The surface this antibody Fv covers on bacterial citrate lyase acyl carrier protein combines beta strands with a neighbouring helical stretch, mixing hydrophobic and charged side chains. All structures and binding effects here are computed, not measured.

Target: MEIYNKGIAGTLESSDAMITVEPNESGIELYVDSVVMNVYGRQIKELILKTLATLEVAKAKVTVIDKGALECTLKARLECAVYRSCDASRKNIPWENI

Starting binder: VH: QVQLQESGPGLVKPSETLSLTCTVSGFGEDHVQWHWVRQAPGKGLEWLGVINNSERTYYNTPFTSRLTISVDTSKNQFSLKLSSVTAADTAVYYCARSEFDAIDHWGQGTLVTVSS VL: EIVLTQSPDFQSVTPKEKVTITCRASQSVGTFLHWYQQKPDQSPKLLIKHASTLLSGIPSRFSGSGSGTDFTLTINSLEAEDAATYYCQQNFDGPLTFGQGTKLEIK

A model of the two together, with the target as the first chain:
């Protein structure tokens, strides 16, 4: 999948994560800030990279701000953000409805 | 623009505590982490540990019993204490910053010599 | 602990040549692999983050590639000012680790 626009999904609420997907010139650029630093952040990094590979996303900048989300929530938010970033429509997406 | 500067004694006696302070201009961004890295003369880079503004720390395994990193956001400073030093702890010590995870800013480094 | 092994340890190079430095991780680090340049008596400087993202102000002759365990730093047309020691560094998992370094000298 090709990333054309900024796509956002999720919230900064407890047990959620906010994920932003943006175009990148080359490769995957992944930024993670999680309430579970370093030791537990590896699992989040692995999940994000695996999900991007499954979606065939070769070039993206991905920012993850995790407030303790379950793996299934992280995956769903990432998939949603990716799909939104492939949408040619760039109309205002209300943050609260993502 | 973020700038980092190490300060502290350049000479420490064996068995004593090495103590350094890093003063940061531009302190206060979210998602930043504060690192200490050292380089023995003629050797490579060795990561010591990290602290964030919420005082969460992670220390490299060999240093877990001797190392303390602390942060004082009111002074825009973070610090290093390394106890029970030996000649093997002689190195240039760098403070550094990462945003999210890449180390993007480094201090000038300060040589600390452990000698009688 | 993830060990990073660079190759070569040392290389004497002629200006204008293409230079390739490799970094191999003992286990996958995804794209969490960064490259630093350290000139004599200077602090390290970040060149490339996340395997391939060139930092602002870094000359375009520098590029990075790879993912997983095998990574490459390339200098397309070496300049005299590129004489330095280069380090790869991973932060996929703690503790953070550096490669042993690759020293480039000008012939």

Numbering is sequential along each chain. H: and L: mark the binder's heavy and light chains, and unprefixed residues are the target's. Each mutant is built from and compared with the incumbent, the best design so far, and only improvements carry forward.

Q: How do glycine in place of H:His31 and tyrosine in place of H:Glu99 affect recognition?

A: Predicted recognition suffers. In CDR-H1, H:His31 hydrogen-bonds to Asp33 and rests against Ile65, while H:Glu99 in CDR-H3 has no steady contact. Glycine cannot supply those side-chain interactions, but without a reliable pose either mutation could be responsible.

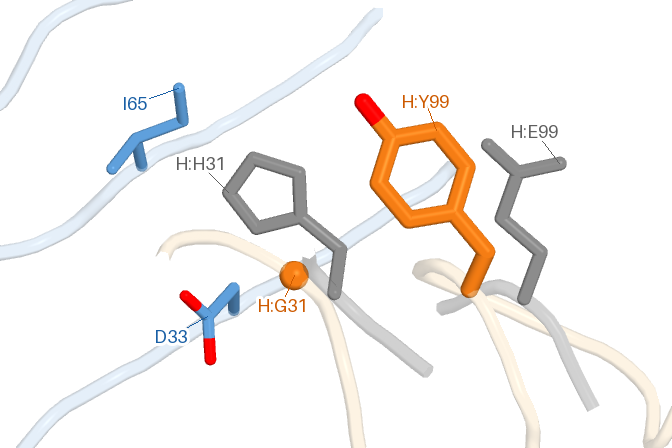
H:Gly31 and H:Tyr99 with Asp33 and Ile65, showing old side chains gray, new ones orange and target residues blue. In every panel, a dashed line is a polar contact in that particular model; the text follows the consensus of the predictions, so the two can differ.

Q: Would glutamine in place of L:Thr31 and asparagine in place of L:Phe32 hurt binding?

A: Yes, the predicted harm is large, and the pose is uncertain. In CDR-L1, L:Thr31 hydrogen-bonds to the Ile28 backbone, and L:Phe32 lies against Leu30, Lys45 and Leu49. Small, polar asparagine probably suits that greasy patch poorly.

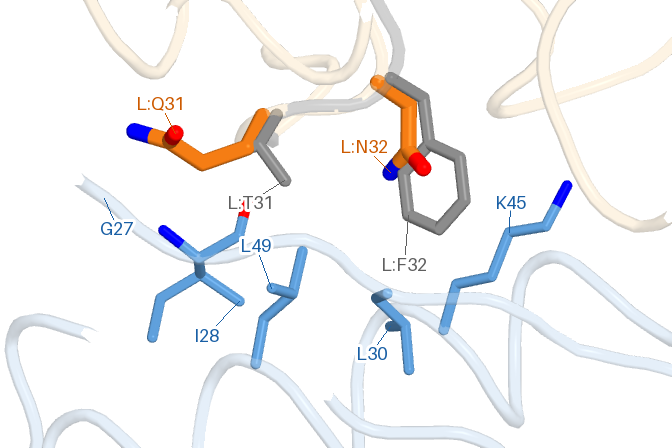
L:Gln31 and L:Asn32, overlaid on the incumbent's pose, with Ile28, Leu30 and Leu49.

Q: Does leucine in place of L:Gly94 gain or lose affinity?

A: Predicted affinity falls sharply. This CDR-L3 glycine has no steady contact and the mutant no dependable pose, so contacts offer no explanation. Leucine may crowd the loop in its present surroundings.

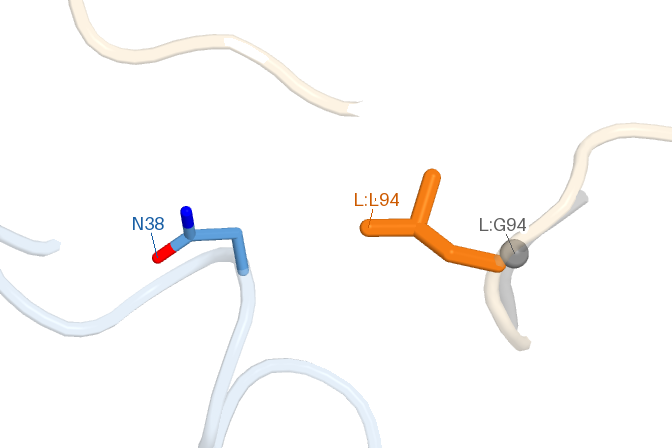
Leucine in place of L:Gly94, with Asn38.

Q: True or false: isoleucine in place of H:Arg56, glutamate in place of L:Thr31 and arginine in place of L:Phe92 would favor binding.

A: False; they strongly disfavor modelled binding, leaving no clear pose. H:Arg56 in CDR-H2 and L:Thr31 both hydrogen-bond to target backbone. L:Phe92 in CDR-L3 lies along Arg42, Lys45 and Glu46, where another positive charge may be repelled.

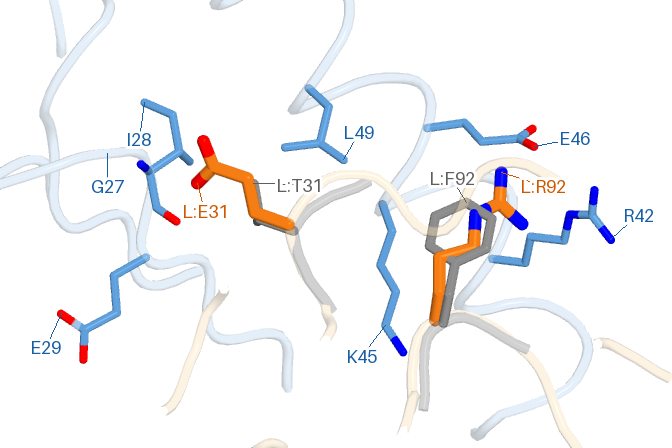
L:Arg92 and L:Glu31, overlaid on the incumbent's pose, with Ile28, Arg42 and Lys45.

Q: Would the mutant with threonine in place of both H:Phe100 and L:Ser52 bind less well?

A: No, it should bind about as well, by prediction. H:Phe100 in CDR-H3 covers Tyr31, Val32, Asp33 and Thr63, whereas threonine only grazes Glu29. Either residue at L:52 in CDR-L2 just brushes Ser26. The pose shifts, bringing H:Trp47 and H:Val50 against Tyr40, which may compensate.

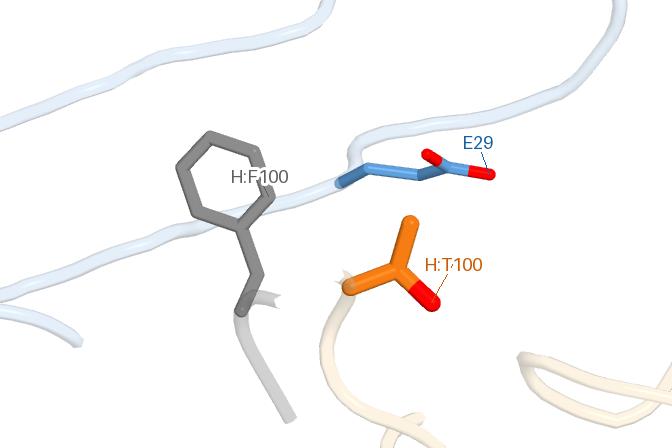
Threonine in place of H:Phe100, with Glu29 and the old binder overlaid on the new pose.

Q: A colleague expects poorer binding with glycine in place of H:Arg56, leucine in place of L:Gln27 and proline in place of L:Phe92. Do you agree?

A: Yes, predicted binding is far poorer, with no settled pose. The original side chains meet Val35, hydrogen-bond to Arg42 and cover the helix, respectively. All these interactions are at risk, and proline may also distort CDR-L3.

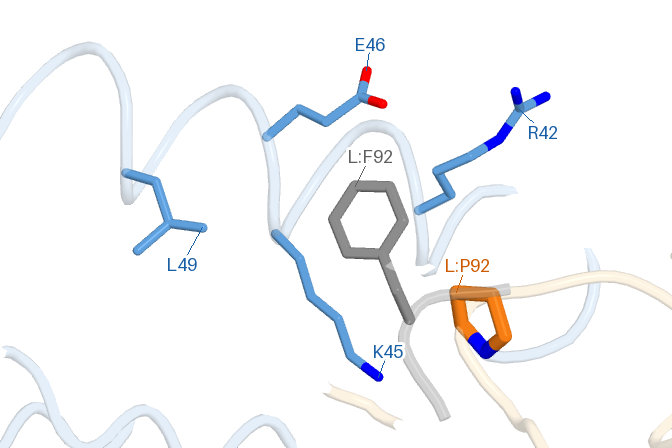
Proline in place of L:Phe92, with Arg42, Lys45 and Glu46.

Q: What happens to recognition with lysine in place of H:His31, tyrosine in place of H:Asn52 and glutamine in place of L:Phe32?

A: Computed recognition suffers greatly, and the binder cannot be placed reliably. H:Asn52 has no steady contact to lose, so disturbing the Asp33 hydrogen bond or the packing against Leu30 and Leu49 is a plausible cause.

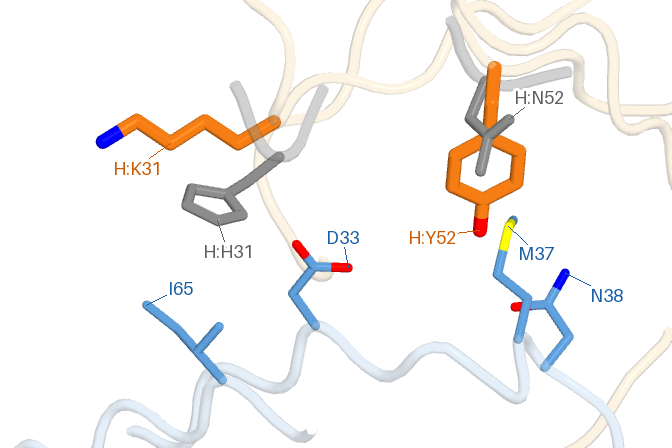
H:Lys31 and H:Tyr52, overlaid on the incumbent's pose, with Asp33, Met37 and Ile65.

Q: Would leucine in place of H:Phe100 and threonine in place of H:Asp101 hurt binding?

A: Yes, they are predicted to hurt, leaving the pose unresolved. H:Asp101 only skims Leu30, Tyr31 and Lys45. Since an earlier mutant tolerates losing the H:Phe100 ring, altered CDR-H3 shape may matter more than lost packing.

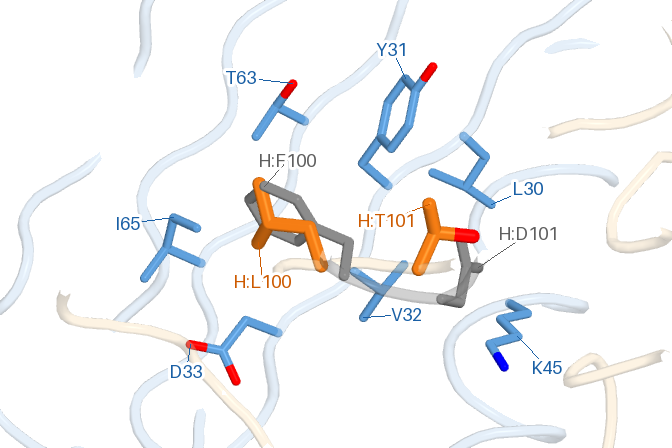
H:Leu100 and H:Thr101 with Leu30, Tyr31 and Asp33.

Q: Is affinity gained or lost with glutamate in place of H:His31 and tyrosine in place of L:Phe32?

A: Much predicted affinity is lost. No trustworthy pose emerges, but glutamate may repel Asp33, histidine's hydrogen-bond partner, while tyrosine brings a hydroxyl to a largely hydrophobic patch.

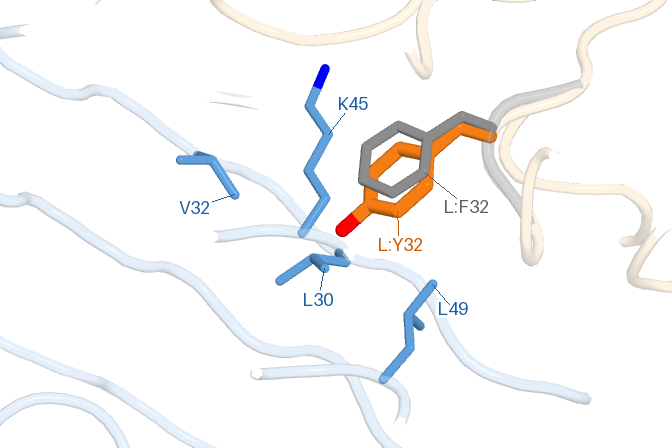
L:Tyr32, overlaid on the incumbent's pose, with Leu30, Lys45 and Leu49.

Q: True or false: tyrosine in place of L:Phe32, alone, would favor binding.

A: False; it disfavors modelled binding. The hydroxyl may be awkward to bury beside Leu30 and Leu49, though the pose is uncertain. The previous mutant's steeper fall suggests that H:Glu31 adds its own cost.

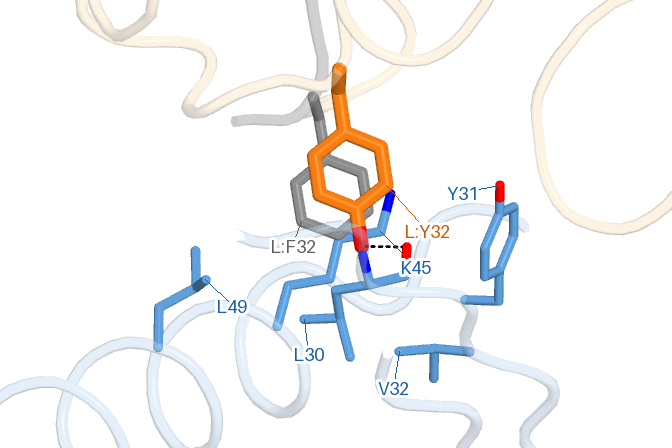
Tyrosine in place of L:Phe32, with Leu30, Lys45 and Leu49.

Q: Would the mutant with glutamine in place of H:His31 and serine in place of L:Asp93 bind less well?

A: Yes, far less well by prediction, with no convincing pose. L:Asp93 in CDR-L3 forms a salt bridge with Arg42 that neutral serine cannot, and glutamine may not reproduce histidine's fit against Asp33.

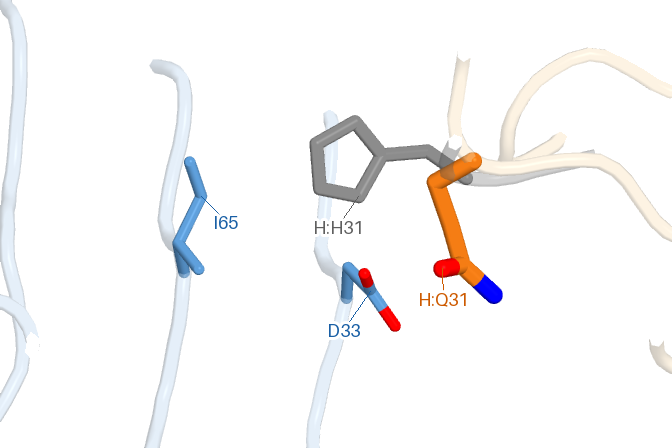
H:Gln31, overlaid on the incumbent's pose, with Asp33 and Ile65.

Q: Is it true, as a colleague thinks, that tyrosine in place of H:His31 and methionine in place of L:Asp93 weaken binding?

A: Yes, computed binding is much weaker. Methionine offers Arg42 no opposite charge, and tyrosine may crowd Asp33 and Ile65. The pose is unclear, and the two effects cannot be separated.

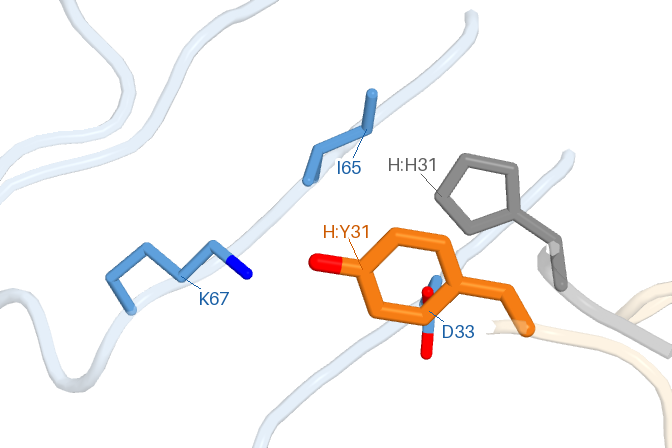
H:Tyr31, overlaid on the incumbent's pose, with Asp33, Ile65 and Lys67.

Q: How does phenylalanine in place of H:Asn52 affect recognition?

A: Predicted recognition improves greatly, making this the incumbent. Where asparagine has no steady partner, the CDR-H2 ring rests against Tyr31 and Asp33, probably burying more surface. The pose shifts: H:His31 leaves Asp33 and Ile65 to join H:Gln33 against Tyr31, and H:Ser54 hydrogen-bonds to Asp33.

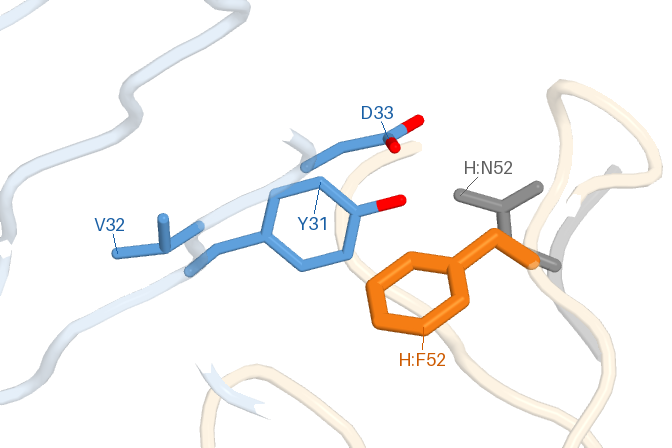
Phenylalanine in place of H:Asn52, with Tyr31, Asp33 and the old binder overlaid on the new pose.

Q: Would tyrosine in place of L:Gly30 and serine in place of L:Asn91 hurt binding?

A: No, they are predicted to help, and both carry forward. Tyrosine reaches from CDR-L1 to Glu46 and Leu49, where glycine has no steady contact. Serine keeps the backbone hydrogen bond to Lys45. Added packing may explain the gain, though neither mutation is tested alone.

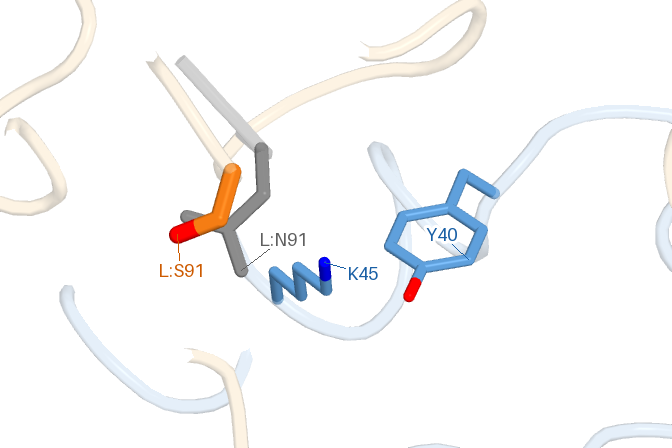
Serine in place of L:Asn91, with Tyr40 and Lys45.

Q: Is affinity gained or lost with valine in place of H:Ala102, leucine in place of L:Gly94 and tryptophan in place of L:Leu96?

A: Predicted affinity rises, and all three carry forward. L:Leu94 meets hydrophobic Met37, L:Trp96 gives up leucine's contact with Tyr40, and H:102 still has no steady partner. Elsewhere, the L:Ser28 backbone replaces L:Gln27 in hydrogen-bonding to Arg42. Since L:Leu94 alone harms the starting design, its effect apparently depends on its neighbours or the pose.

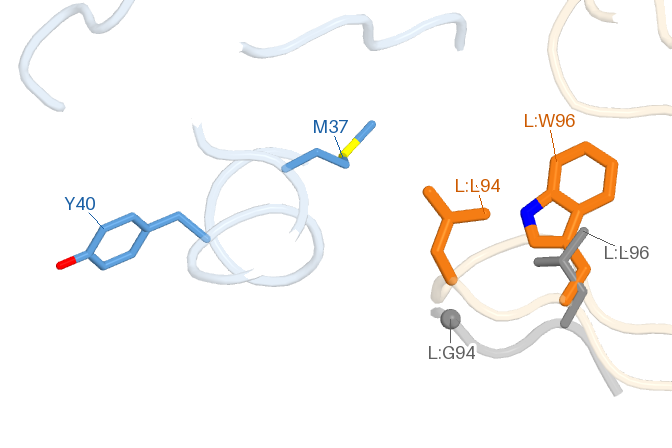
L:Leu94 and L:Trp96 with Met37 and Tyr40.

Q: True or false: serine in place of L:Asp93, alone, would favor binding.

A: False; it disfavors computed binding. Aspartate lies against Arg42 and pairs with its charge, whereas serine scarcely reaches it, which points to the salt bridge as the loss.

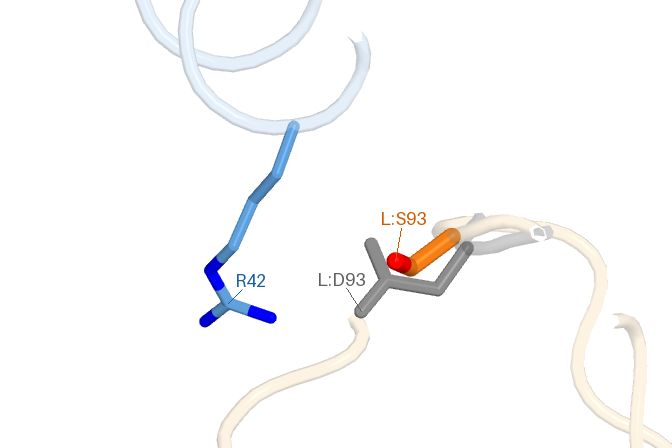
Serine in place of L:Asp93, with Arg42.

Q: Would the mutant with aspartate in place of H:Asn53, lysine in place of H:Tyr58 and histidine in place of L:Phe92 bind less well?

A: Yes, predicted binding drops steeply, with no reliable pose. In CDR-H2, H:Asn53 grazes Tyr31 and H:Tyr58 leans on Asn38. L:Phe92 spans Arg42, Lys45, Glu46 and Leu49. Making both aromatic positions more polar may weaken packing along the helix.

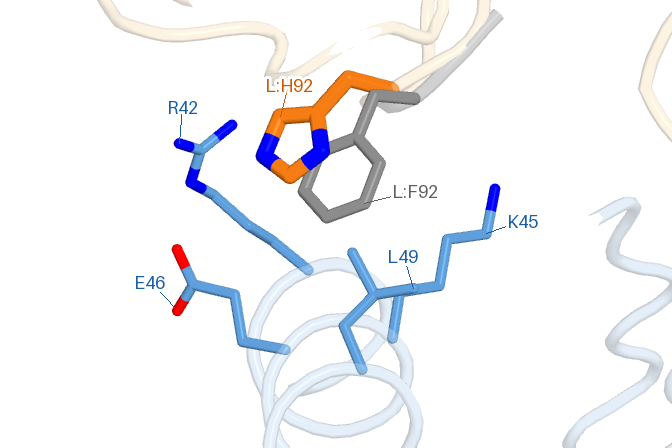
L:His92, overlaid on the incumbent's pose, with Arg42, Lys45, Glu46 and Leu49.

Q: A colleague expects poorer binding with asparagine in place of H:Phe52 and serine in place of both H:Asp101 and L:Tyr30. Do you agree?

A: Yes, modelled binding is far poorer. Ring packing against Tyr31, Asp33, Glu46 and Leu49 disappears, as do hydrogen bonds from H:Asp101 to the Leu30 backbone and from L:Tyr30 to Glu46. The smaller replacements make only glancing contacts, so each may contribute.

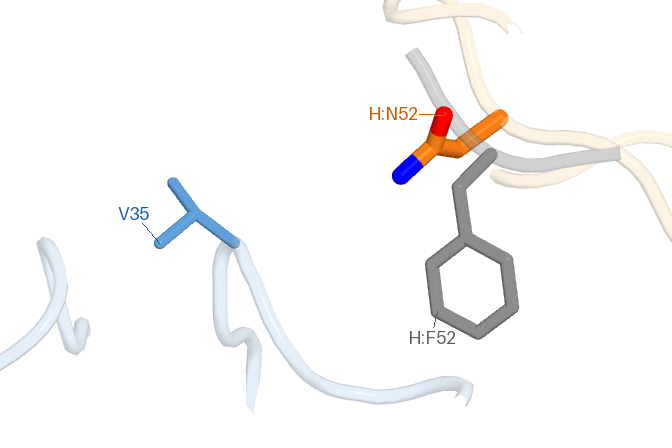
Asparagine in place of H:Phe52, with Val35 and the old binder overlaid on the new pose.

The best design carries H:Phe52, H:Val102, L:Tyr30, L:Ser91, L:Leu94 and L:Trp96, and is predicted to bind far better than the start.

Its sequence: VH: QVQLQESGPGLVKPSETLSLTCTVSGFGEDHVQWHWVRQAPGKGLEWLGVIFNSERTYYNTPFTSRLTISVDTSKNQFSLKLSSVTAADTAVYYCARSEFDVIDHWGQGTLVTVSS VL: EIVLTQSPDFQSVTPKEKVTITCRASQSVYTFLHWYQQKPDQSPKLLIKHASTLLSGIPSRFSGSGSGTDFTLTINSLEAEDAATYYCQQSFDLPWTFGQGTKLEIK

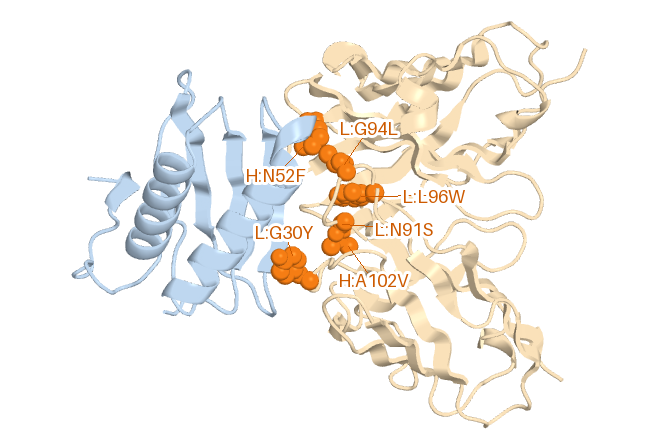
The final complex, with the target pale blue, the binder pale orange and side chains that differ from the start as orange spheres.

The predictions favor aromatic packing across both strand and helix: phenylalanine at H:52 against Tyr31 and Asp33, at L:32 against Ile28, Leu30 and Leu49, and at L:92 along the helix, although L:92 is only varied alongside other positions. They also favor aspartate at L:93 to pair with Arg42. Tyrosine at L:30 and leucine at L:94 add packing within favorable combinations, while H:Ser54 and H:Arg56 engage Asp33, and H:Asp101 holds the Leu30 backbone.

They argue against polar replacements at L:32, even tyrosine, against neutralising L:93, and against an acid at H:31 when it faces Asp33. Bulk at L:94 needs checking in each new context.